Biochemist: Which surface of the target, a stress-response A/B barrel domain-containing protein from Myxococcia, does this 87-residue minibinder cover?

Target: MIERIVLFKLKEEHCNDAARAEFAERTRNDLGALKGVRSVSVGVPADEASEASWDISIVVRFDSMDDVRRYISDPEHRAYVDGYAAPRIEVRKAWNFEV

Starting binder: GYYYELELIVRSRSAREADRAFDRVHRAARAVGISGPLWLDPYYGDPNDYAITILRIPSERELRRLLRRVAALGLPLEVERIRRRRR

Backbone model:
């Protein structure tokens, strides 16, 4: 089982509660529907210290790293990334863990 | 038109060094006027290295300016890939 963790810092105009909530809901819906995704959890900051660092957290689970690679190159995943996420984010950092 | 994507490999020995390199590259991209996002990921070719990707670079001119600034940083960065993507 692989757990992919992704953190986004949003562009300044989106660093507010309403924009974070909208981003999180869209992300849950778009990523949760993709092939190979076993589960997705999307969070927003729970406190000011967390807001100062990151605006969105994503935890996605897969059966294997092969599923992660297919997901990354999936046209529907790229549509979400290129059409929705990339115009709104400043920074993305991501890591994959065995669990 | 086209966007450019630039992927750099950080030849670092620690996550801290990779994160510092990322911050320097981020500032360089903004200084050139590139507003596209930056990504930091594990580099799958060597488990000790990291990839920094700059997306939505609007022109070859901005790409060349970014490359010159990155080179001037004096960091252990290598150009892995440059891609053109239709807008």
């Amino acid at each position: 089982m692989i757990e992919r963790i992704v953190l986004f810092k949003l562009k300044e105009e989106h660093c507010n509660d309403a924009a974070r909530a909208e981003f999180a809901e869209r992300t849950r819906n778009d990523l949760g529907a993709l092939k190979g995704v076993r589960s997705v959890s999307v969070g927003v900051p729970a406190d000011e210290a967390s807001e100062a660092s990151w605006d969105i957290s994503i935890v996605v689970r897969f059966d294997s790293m092969d599923d992660v690679r297919r997901y990354i190159s999936d046209p529907e995943h790229r549509a979400y990334v290129d059409g929705y996420a990339a115009p709104r984010i400043e920074v993305r950092k991501a890591w994959n863990f065995e669990v | 038109g086209y966007y450019y994507e630039l992927e750099l490999i950080v030849r670092s020995r620690s996550a801290r060094e990779a994160d510092r390199a990322f911050d320097r590259v981020h500032r360089a991209a903004r200084a050139v006027g590139i507003s596209g996002p930056l990504w930091l990921d594990p580099y799958y070719g060597d488990p000790n290295d990291y990839a920094i990707t700059i997306l939505r670079i609007p022109s070859e001119r901005e790409l060349r300016r970014l490359l010159r600034r990155v080179a001037a940083l004096g960091l252990p960065l290598e150009v892995e890939r440059i891609r053109r993507r239709r807008r």

Structural biologist: It covers an exposed strand edge, from the target's Glu90 to Ala94, and the helices alongside. The binder's second strand pairs with that edge. Every structure and binding outcome here is computed, not measured.

Biochemist: Call the best design so far the template. What's the predicted verdict on leucine in place of the binder's Arg30 and arginine in place of Leu40?

Structural biologist: Very unfavourable, with much weaker binding predicted. Arg30 normally forms a salt bridge with the target's Glu90, while Leu40 makes backbone hydrogen bonds to its Arg92 and Ala94 and rests against Lys93. The candidate has no reliable pose. A lost bridge or a positive charge among basic neighbours could be responsible.

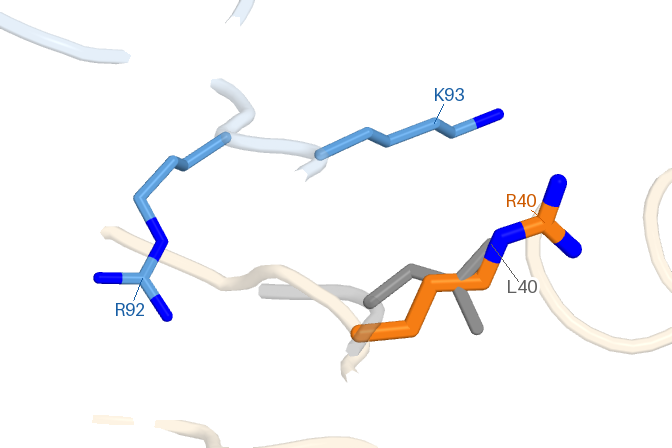
Arginine in place of Leu40, overlaid on the template's pose near Arg92 and Lys93, with the old side chain gray, the new one orange and target residues blue. Only one of the repeated predictions is pictured each time, with dashes for its possible hydrogen bonds; the text goes by what most predictions agree on, which may be fewer bonds.

Biochemist: What do tryptophan in place of Phe22 and phenylalanine in place of Leu40 do to affinity?

Structural biologist: They lower predicted affinity sharply. Phe22, in the first helix, lies against the target's Val91 and Lys93, and Leu40 shares Lys93. Enlarging both may crowd that spot, but no dependable complex emerges to show it.

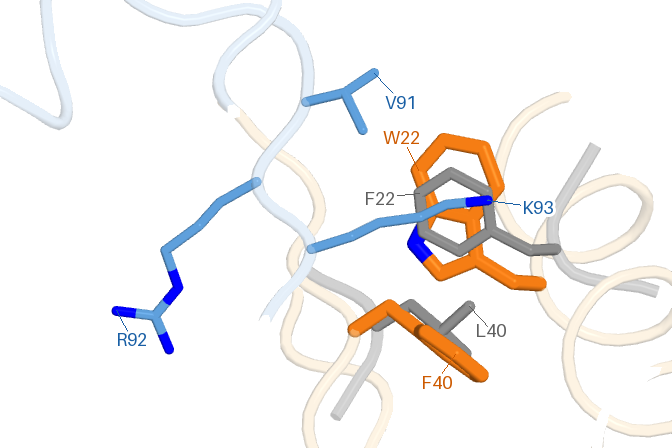
Phenylalanine in place of Leu40 and tryptophan in place of Phe22, with the target's Val91, Arg92 and Lys93.

Biochemist: With phenylalanine in place of Trp39, is the binder stronger or weaker?

Structural biologist: Far weaker, by prediction. Trp39 extends from the pairing strand onto the target's Val81, Ile89 and Arg92. With the smaller ring, the binder's placement becomes uncertain, and the contacts don't explain why.

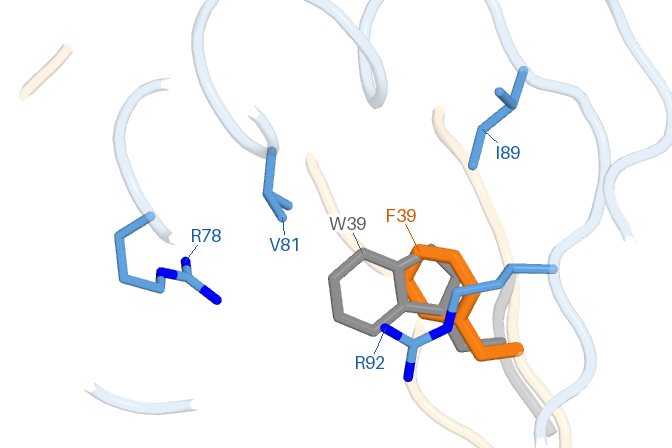
Phenylalanine in place of Trp39, overlaid on the template's pose beside the target's Arg78, Val81, Ile89 and Arg92.

Biochemist: Can a candidate with valine in place of Ile9 and methionine in place of Leu55 out-bind the template?

Structural biologist: Yes, in the prediction, so it becomes the template. Position 9, in the first strand, has no lasting target contact either way. Unlike the leucine, Met55 on the third strand grazes the target's Arg78, Val81, Asp82 and Ala86, and the binder's Pro42 now meets the target's Trp95. Neither mutation can be credited alone.

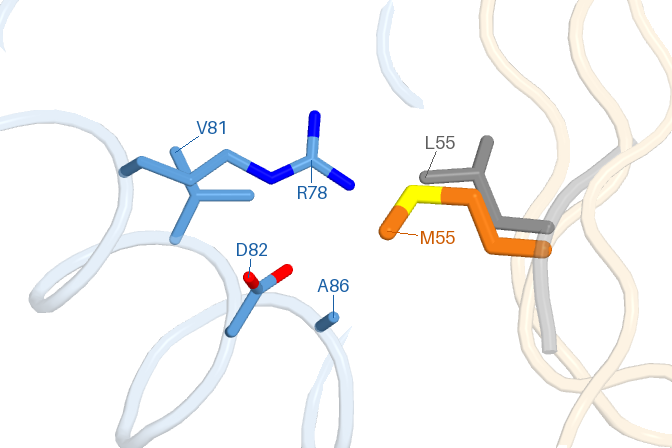
Methionine in place of Leu55, with the target's Arg78, Val81, Asp82 and Ala86.

Biochemist: Should lysine in place of Pro37 and tryptophan in place of Leu40 keep, gain or lose binding?

Structural biologist: They are expected to lose a great deal. Pro37, in the loop before the pairing strand, nestles against the target's Ala86 and Ile89. No trustworthy pose remains. Lysine may suit that nonpolar patch poorly, or tryptophan may be too bulky at the strand edge.

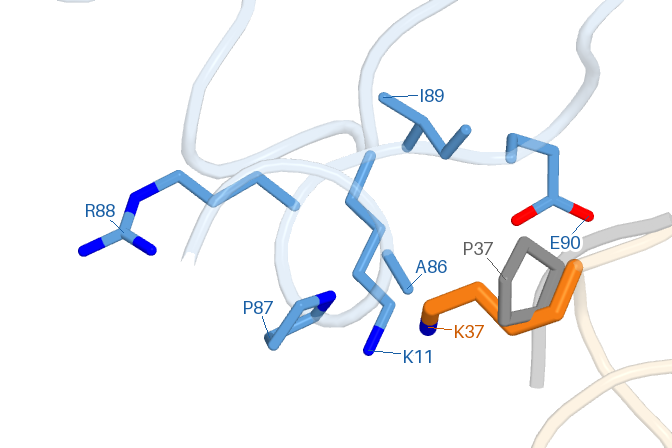
Lysine in place of Pro37, with the target's Lys11 and Ala86 through Glu90.

Biochemist: What's the verdict on tryptophan in place of Asp23 and proline in place of Ser35?

Structural biologist: Unfavourable, with weaker modelled binding. Trp23, in the first helix, reaches the target's Val91 and Lys93, where aspartate has no stable contact. Pro35 keeps the loop's backbone hydrogen bond to the target's Lys11. The contacts leave this decline unexplained.

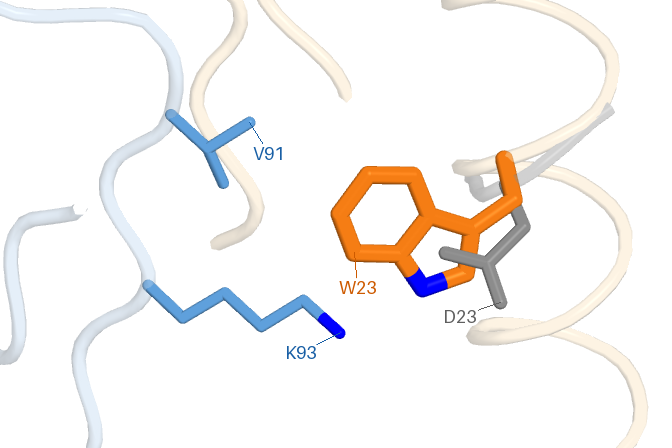
Tryptophan in place of Asp23, with the target's Val91 and Lys93.

Biochemist: How do glycine in place of Asp19 and methionine in place of Leu38 affect affinity?

Structural biologist: Predicted affinity drops steeply. Asp19 forms a salt bridge with the target's Lys93, and Leu38 pairs through its backbone with the target's Glu90 and Arg92. The candidate cannot be placed reliably. Glycine removes the charge and may loosen the first helix, though methionine could contribute too.

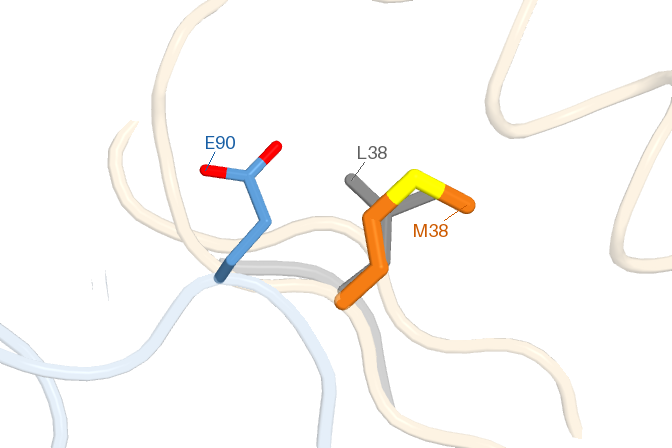
Methionine in place of Leu38, with the target's Glu90.

Biochemist: Would arginine in place of Glu5 make a stronger or weaker binder?

Structural biologist: A much weaker one, as computed. Glu5, on the first strand, bridges to the target's Arg78 while sitting near its Asp82. Arginine reverses this, bridging to Asp82 but bringing positive charge near Arg78, and the binder's Arg56 leaves the target's Ala86. Repulsion from Arg78 plausibly contributes.

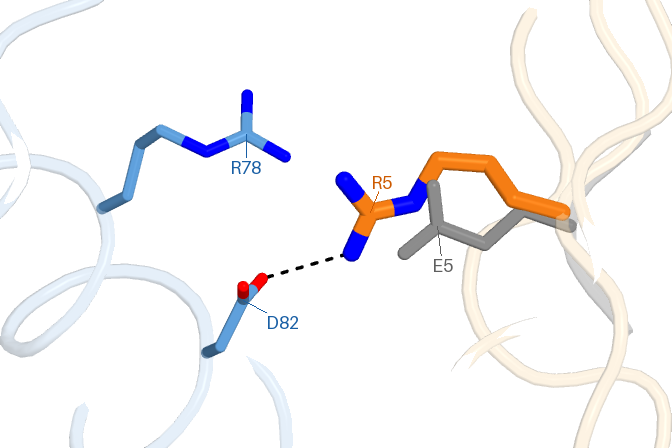
Arginine in place of Glu5, with the target's Arg78 and Asp82.

Biochemist: Can aspartate in place of Glu5, with tyrosine in place of Phe22, beat the template?

Structural biologist: No, the prediction is roughly a tie. The shorter Asp5 loses the bridge to the target's Arg78, while Tyr22 keeps its Val91 and Lys93 contacts. The binder's His26 lets go of the target's Glu90, but Asp23, Trp39 and Tyr50 pick up the target's Lys93, Ala86 and Trp95, respectively. Gains may offset losses, and the template stays.

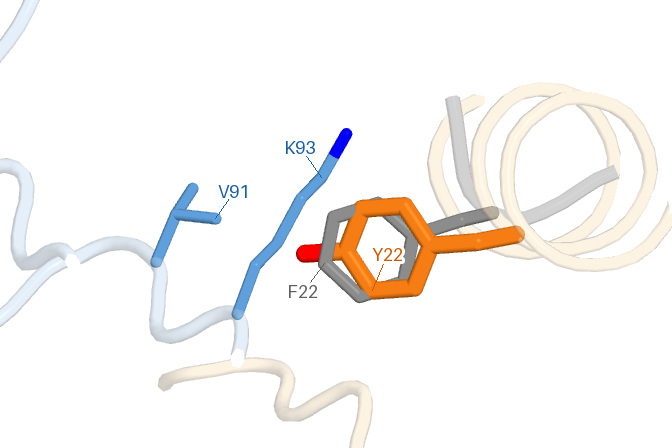
Tyrosine in place of Phe22, with the target's Val91 and Lys93.

Biochemist: Is valine in place of Phe22 expected to keep, gain or lose binding?

Structural biologist: It is predicted to keep it, leaving the template unchanged. Valine gives up the ring's contacts with the target's Val91 and Lys93, but the binder's Leu40 now touches Val91, perhaps compensating. An aromatic ring seems dispensable here.

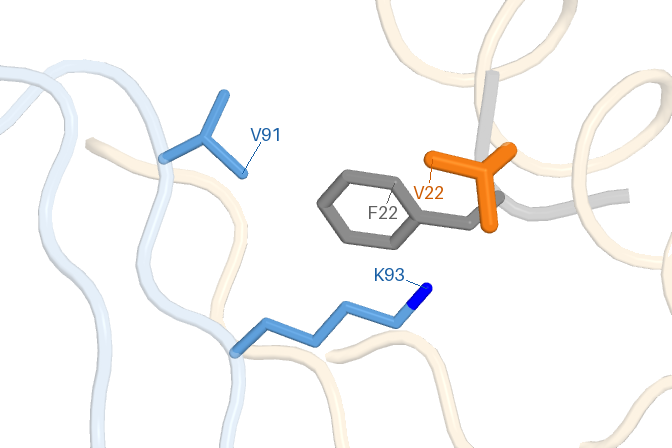
Valine in place of Phe22, with the target's Val91 and Lys93.

Biochemist: What's the verdict on alanine in place of Pro37 and glutamate in place of Arg83?

Structural biologist: Favourable: predicted binding improves, and both mutations enter the template. Ala37 keeps the target's Ile89 but loses Ala86, and the binder's Pro42 leaves the target's Trp95. Position 83, on the fourth strand, has no persistent contact before or after. A more flexible loop or less positive charge might help, but the contacts don't account for the gain.

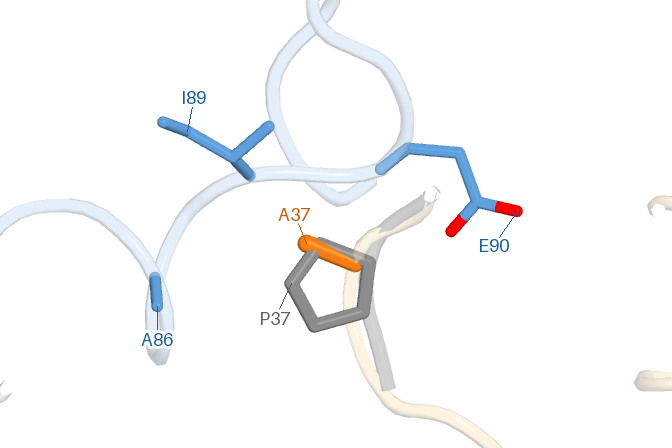
Alanine in place of Pro37, with the target's Ala86, Ile89 and Glu90.

Biochemist: What do glutamate in place of Asp41 and leucine in place of Met55 do to affinity?

Structural biologist: Nothing meaningful; predicted affinity holds steady and the template stands. Glu41, on the pairing strand, preserves the salt bridges to the target's Arg4 and Arg92 and also touches Ala94. Leu55 brushes much the same helical surface as methionine, and the binder's Pro42 regains the target's Trp95. Either acid appears to suit those arginines.

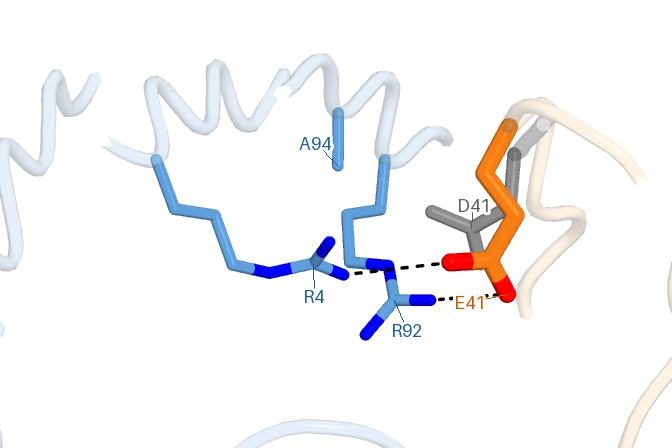
Glutamate in place of Asp41, with the target's Arg4, Arg92 and Ala94.

Biochemist: On the present template, does phenylalanine in place of Trp39 give a stronger or weaker binder?

Structural biologist: Stronger, the prediction says, and it is carried forward. Here Trp39 touches the target's Val81 and Arg92, while phenylalanine also reaches Ile89, suggesting a better nonpolar fit. The same mutation fares very badly in the starting design, so its effect apparently depends on the changes at positions 9, 37, 55 and 83. Nearby Ala37 is a plausible influence, but that isn't isolated.

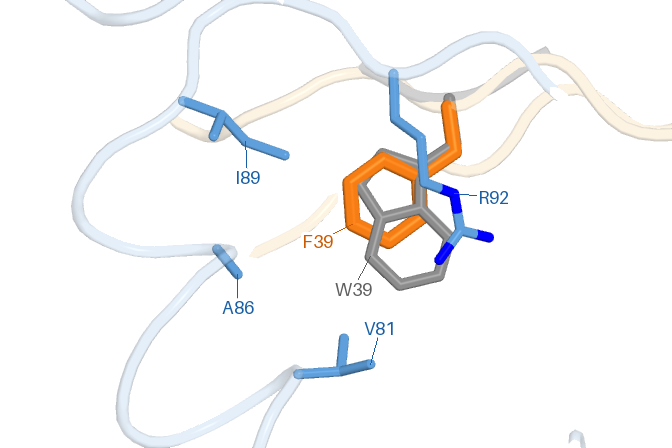
Phenylalanine in place of Trp39, with the target's Val81, Ala86, Ile89 and Arg92.

Biochemist: Can serine in place of Glu5, with glutamate in place of Asp19, out-bind the template?

Structural biologist: No, it is predicted to fall far short. The original acids bridge to the target's Arg78 and Lys93, respectively. Serine removes a charge and glutamate lengthens a side chain, but without a credible pose I can't say which matters.

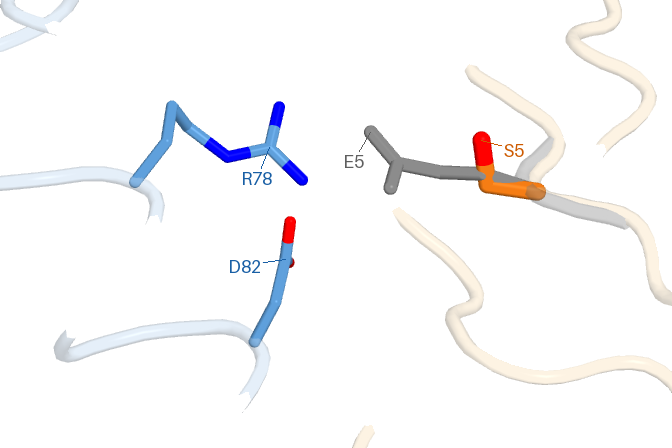
Serine in place of Glu5, overlaid on the template's pose near the target's Arg78 and Asp82.

Biochemist: Should lysine in place of Glu5 keep, gain or lose binding?

Structural biologist: It is expected to lose binding. Like arginine, it trades the bridge to the target's Arg78 for one to Asp82. The binder's Ala37 gains the target's Ala86, while Arg56 loses its Pro87. Positive charge seems unwelcome here even with a partner available.

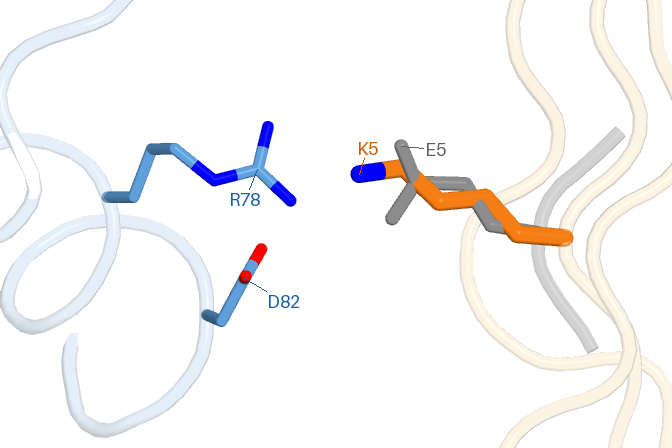
Lysine in place of Glu5, with the target's Arg78 and Asp82.

Biochemist: What's the verdict on arginine in place of Leu38 and aspartate in place of Tyr44?

Structural biologist: Strongly unfavourable, with predicted binding far weaker and no settled pose. Leu38 belongs to the strand pairing. Tyr44, in the following loop, hydrogen-bonds to the target's Arg4 and Asn96 and leans on its Met65 and Ile72. Aspartate lacks that reach and nonpolar surface, while arginine may disturb the strand.

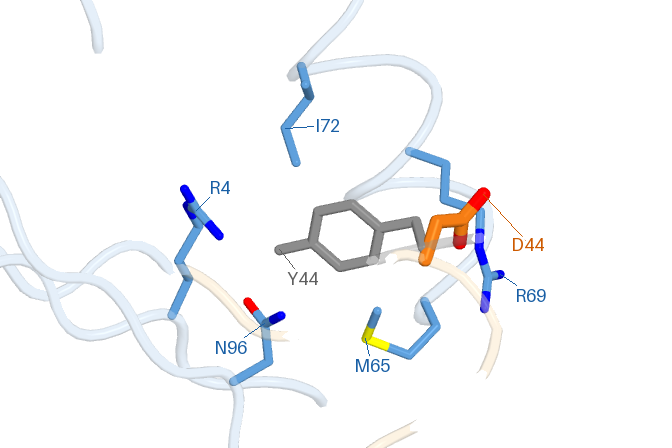
Aspartate in place of Tyr44, overlaid on the template's pose among the target's Arg4, Met65, Arg69, Ile72 and Asn96.

Biochemist: What happens to affinity with isoleucine in place of Leu40 and tryptophan in place of Tyr44?

Structural biologist: The computed affinity falls greatly. Ile40 retains leucine's backbone bonds and its contact with the target's Lys93. Trp44 lies against the target's Arg69 and Ile72, giving up Met65 and the hydrogen bonds to Arg4 and Asn96. That points toward the missing tyrosine hydroxyl, though isoleucine isn't cleared.

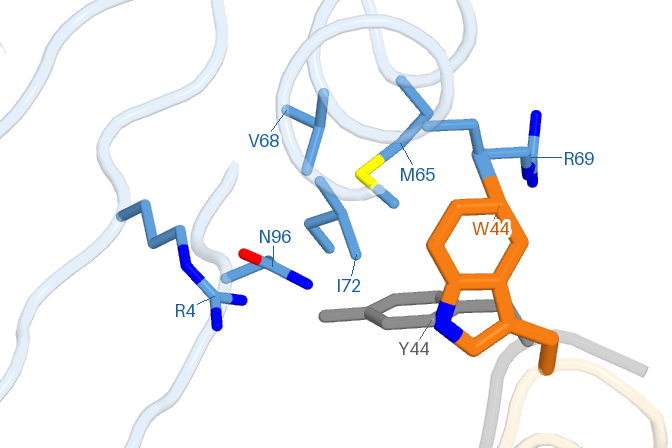
Tryptophan in place of Tyr44, with the target's Arg4, Met65, Val68, Arg69, Ile72 and Asn96.

Biochemist: Stronger or weaker with leucine in place of Asp19 and methionine in place of Arg30?

Structural biologist: Weaker, as modelled. Leu19 only skims the target's Lys93, and Met30 has no regular partner, so the helix's salt bridges to Lys93 and Glu90 disappear. That probably outweighs relieving repulsion from the target's Lys11 and a new contact between the binder's Leu40 and the target's Trp95.

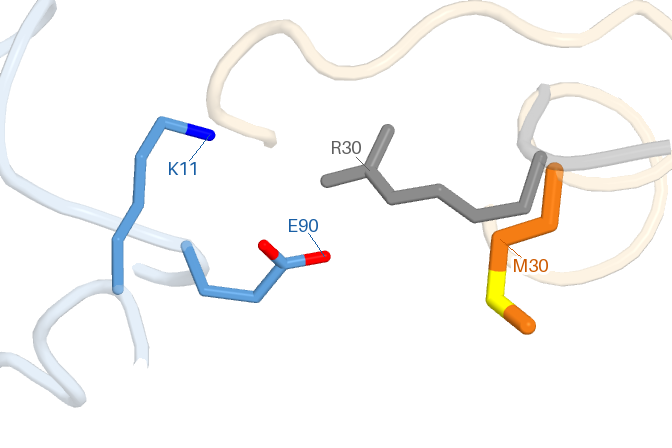
Methionine in place of Arg30, with the target's Lys11 and Glu90.

Biochemist: Can serine in place of Asp19, with asparagine in place of Phe22, outdo the template?

Structural biologist: No, it trails far behind in the prediction, with no convincing pose. The mutations remove the charge facing the target's Lys93 and the ring covering its Val91. Since valine is tolerated at 22, the lost charge or asparagine's polarity is more suspect than the missing ring.

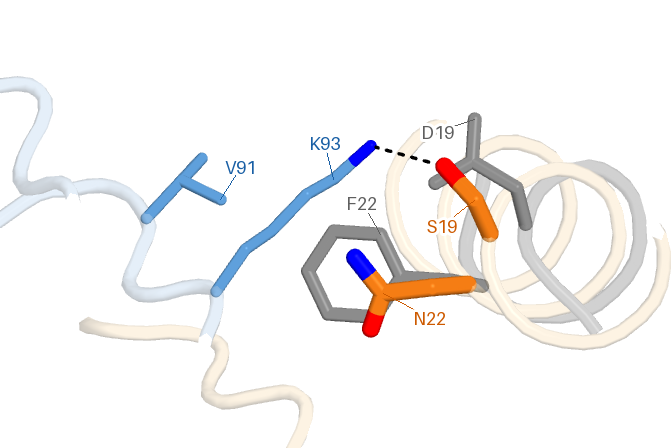
Asparagine in place of Phe22 and serine in place of Asp19, with the target's Val91 and Lys93.

Biochemist: Which design comes out best overall?

Structural biologist: The one carrying Val9, Ala37, Phe39, Met55 and Glu83. Its interface is confidently modelled, and its predicted binding is far better than the starting design's.

Final binder: GYYYELELVVRSRSAREADRAFDRVHRAARAVGISGALFLDPYYGDPNDYAITIMRIPSERELRRLLRRVAALGLPLEVERIERRRR

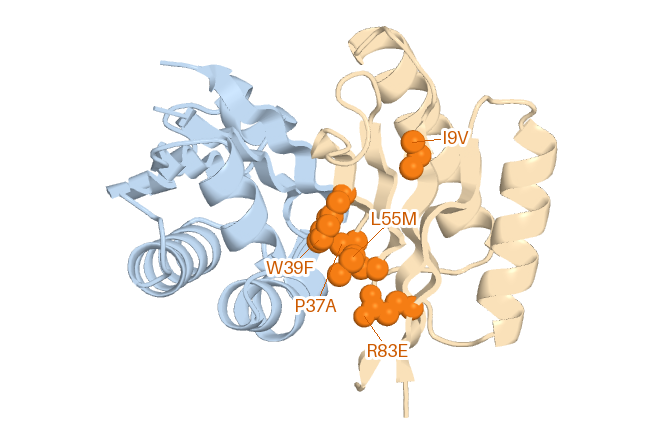
The whole final complex, with the target pale blue, the binder pale orange and side chains that differ from the start as orange spheres.

Biochemist: What does this target want from a binder?

Structural biologist: The predictions favor a strand pairing with the target's Glu90, Arg92 and Ala94 through binder positions 38 and 40. Leucine is the safest choice at both, although every replacement comes with another mutation. Between them, phenylalanine at 39 covers the target's Val81, Ile89 and Arg92, an advantage seen only in the later template with alanine at 37. Position 41 suits an acid facing the target's Arg4 and Arg92, and 44 suits tyrosine, which combines nonpolar contact with hydrogen bonding.

Around that strand, they favor complementary charges: the binder's Asp19 against the target's Lys93, Arg30 against its Glu90, and an acid at 5 near its Arg78. Position 22 accepts phenylalanine or valine, and tyrosine in the pairing tried. The predictions argue against positive charge at 5 and, less certainly, against bulky or basic replacements for the strand's leucines, giving up Tyr44, or stripping the first helix of its salt bridges.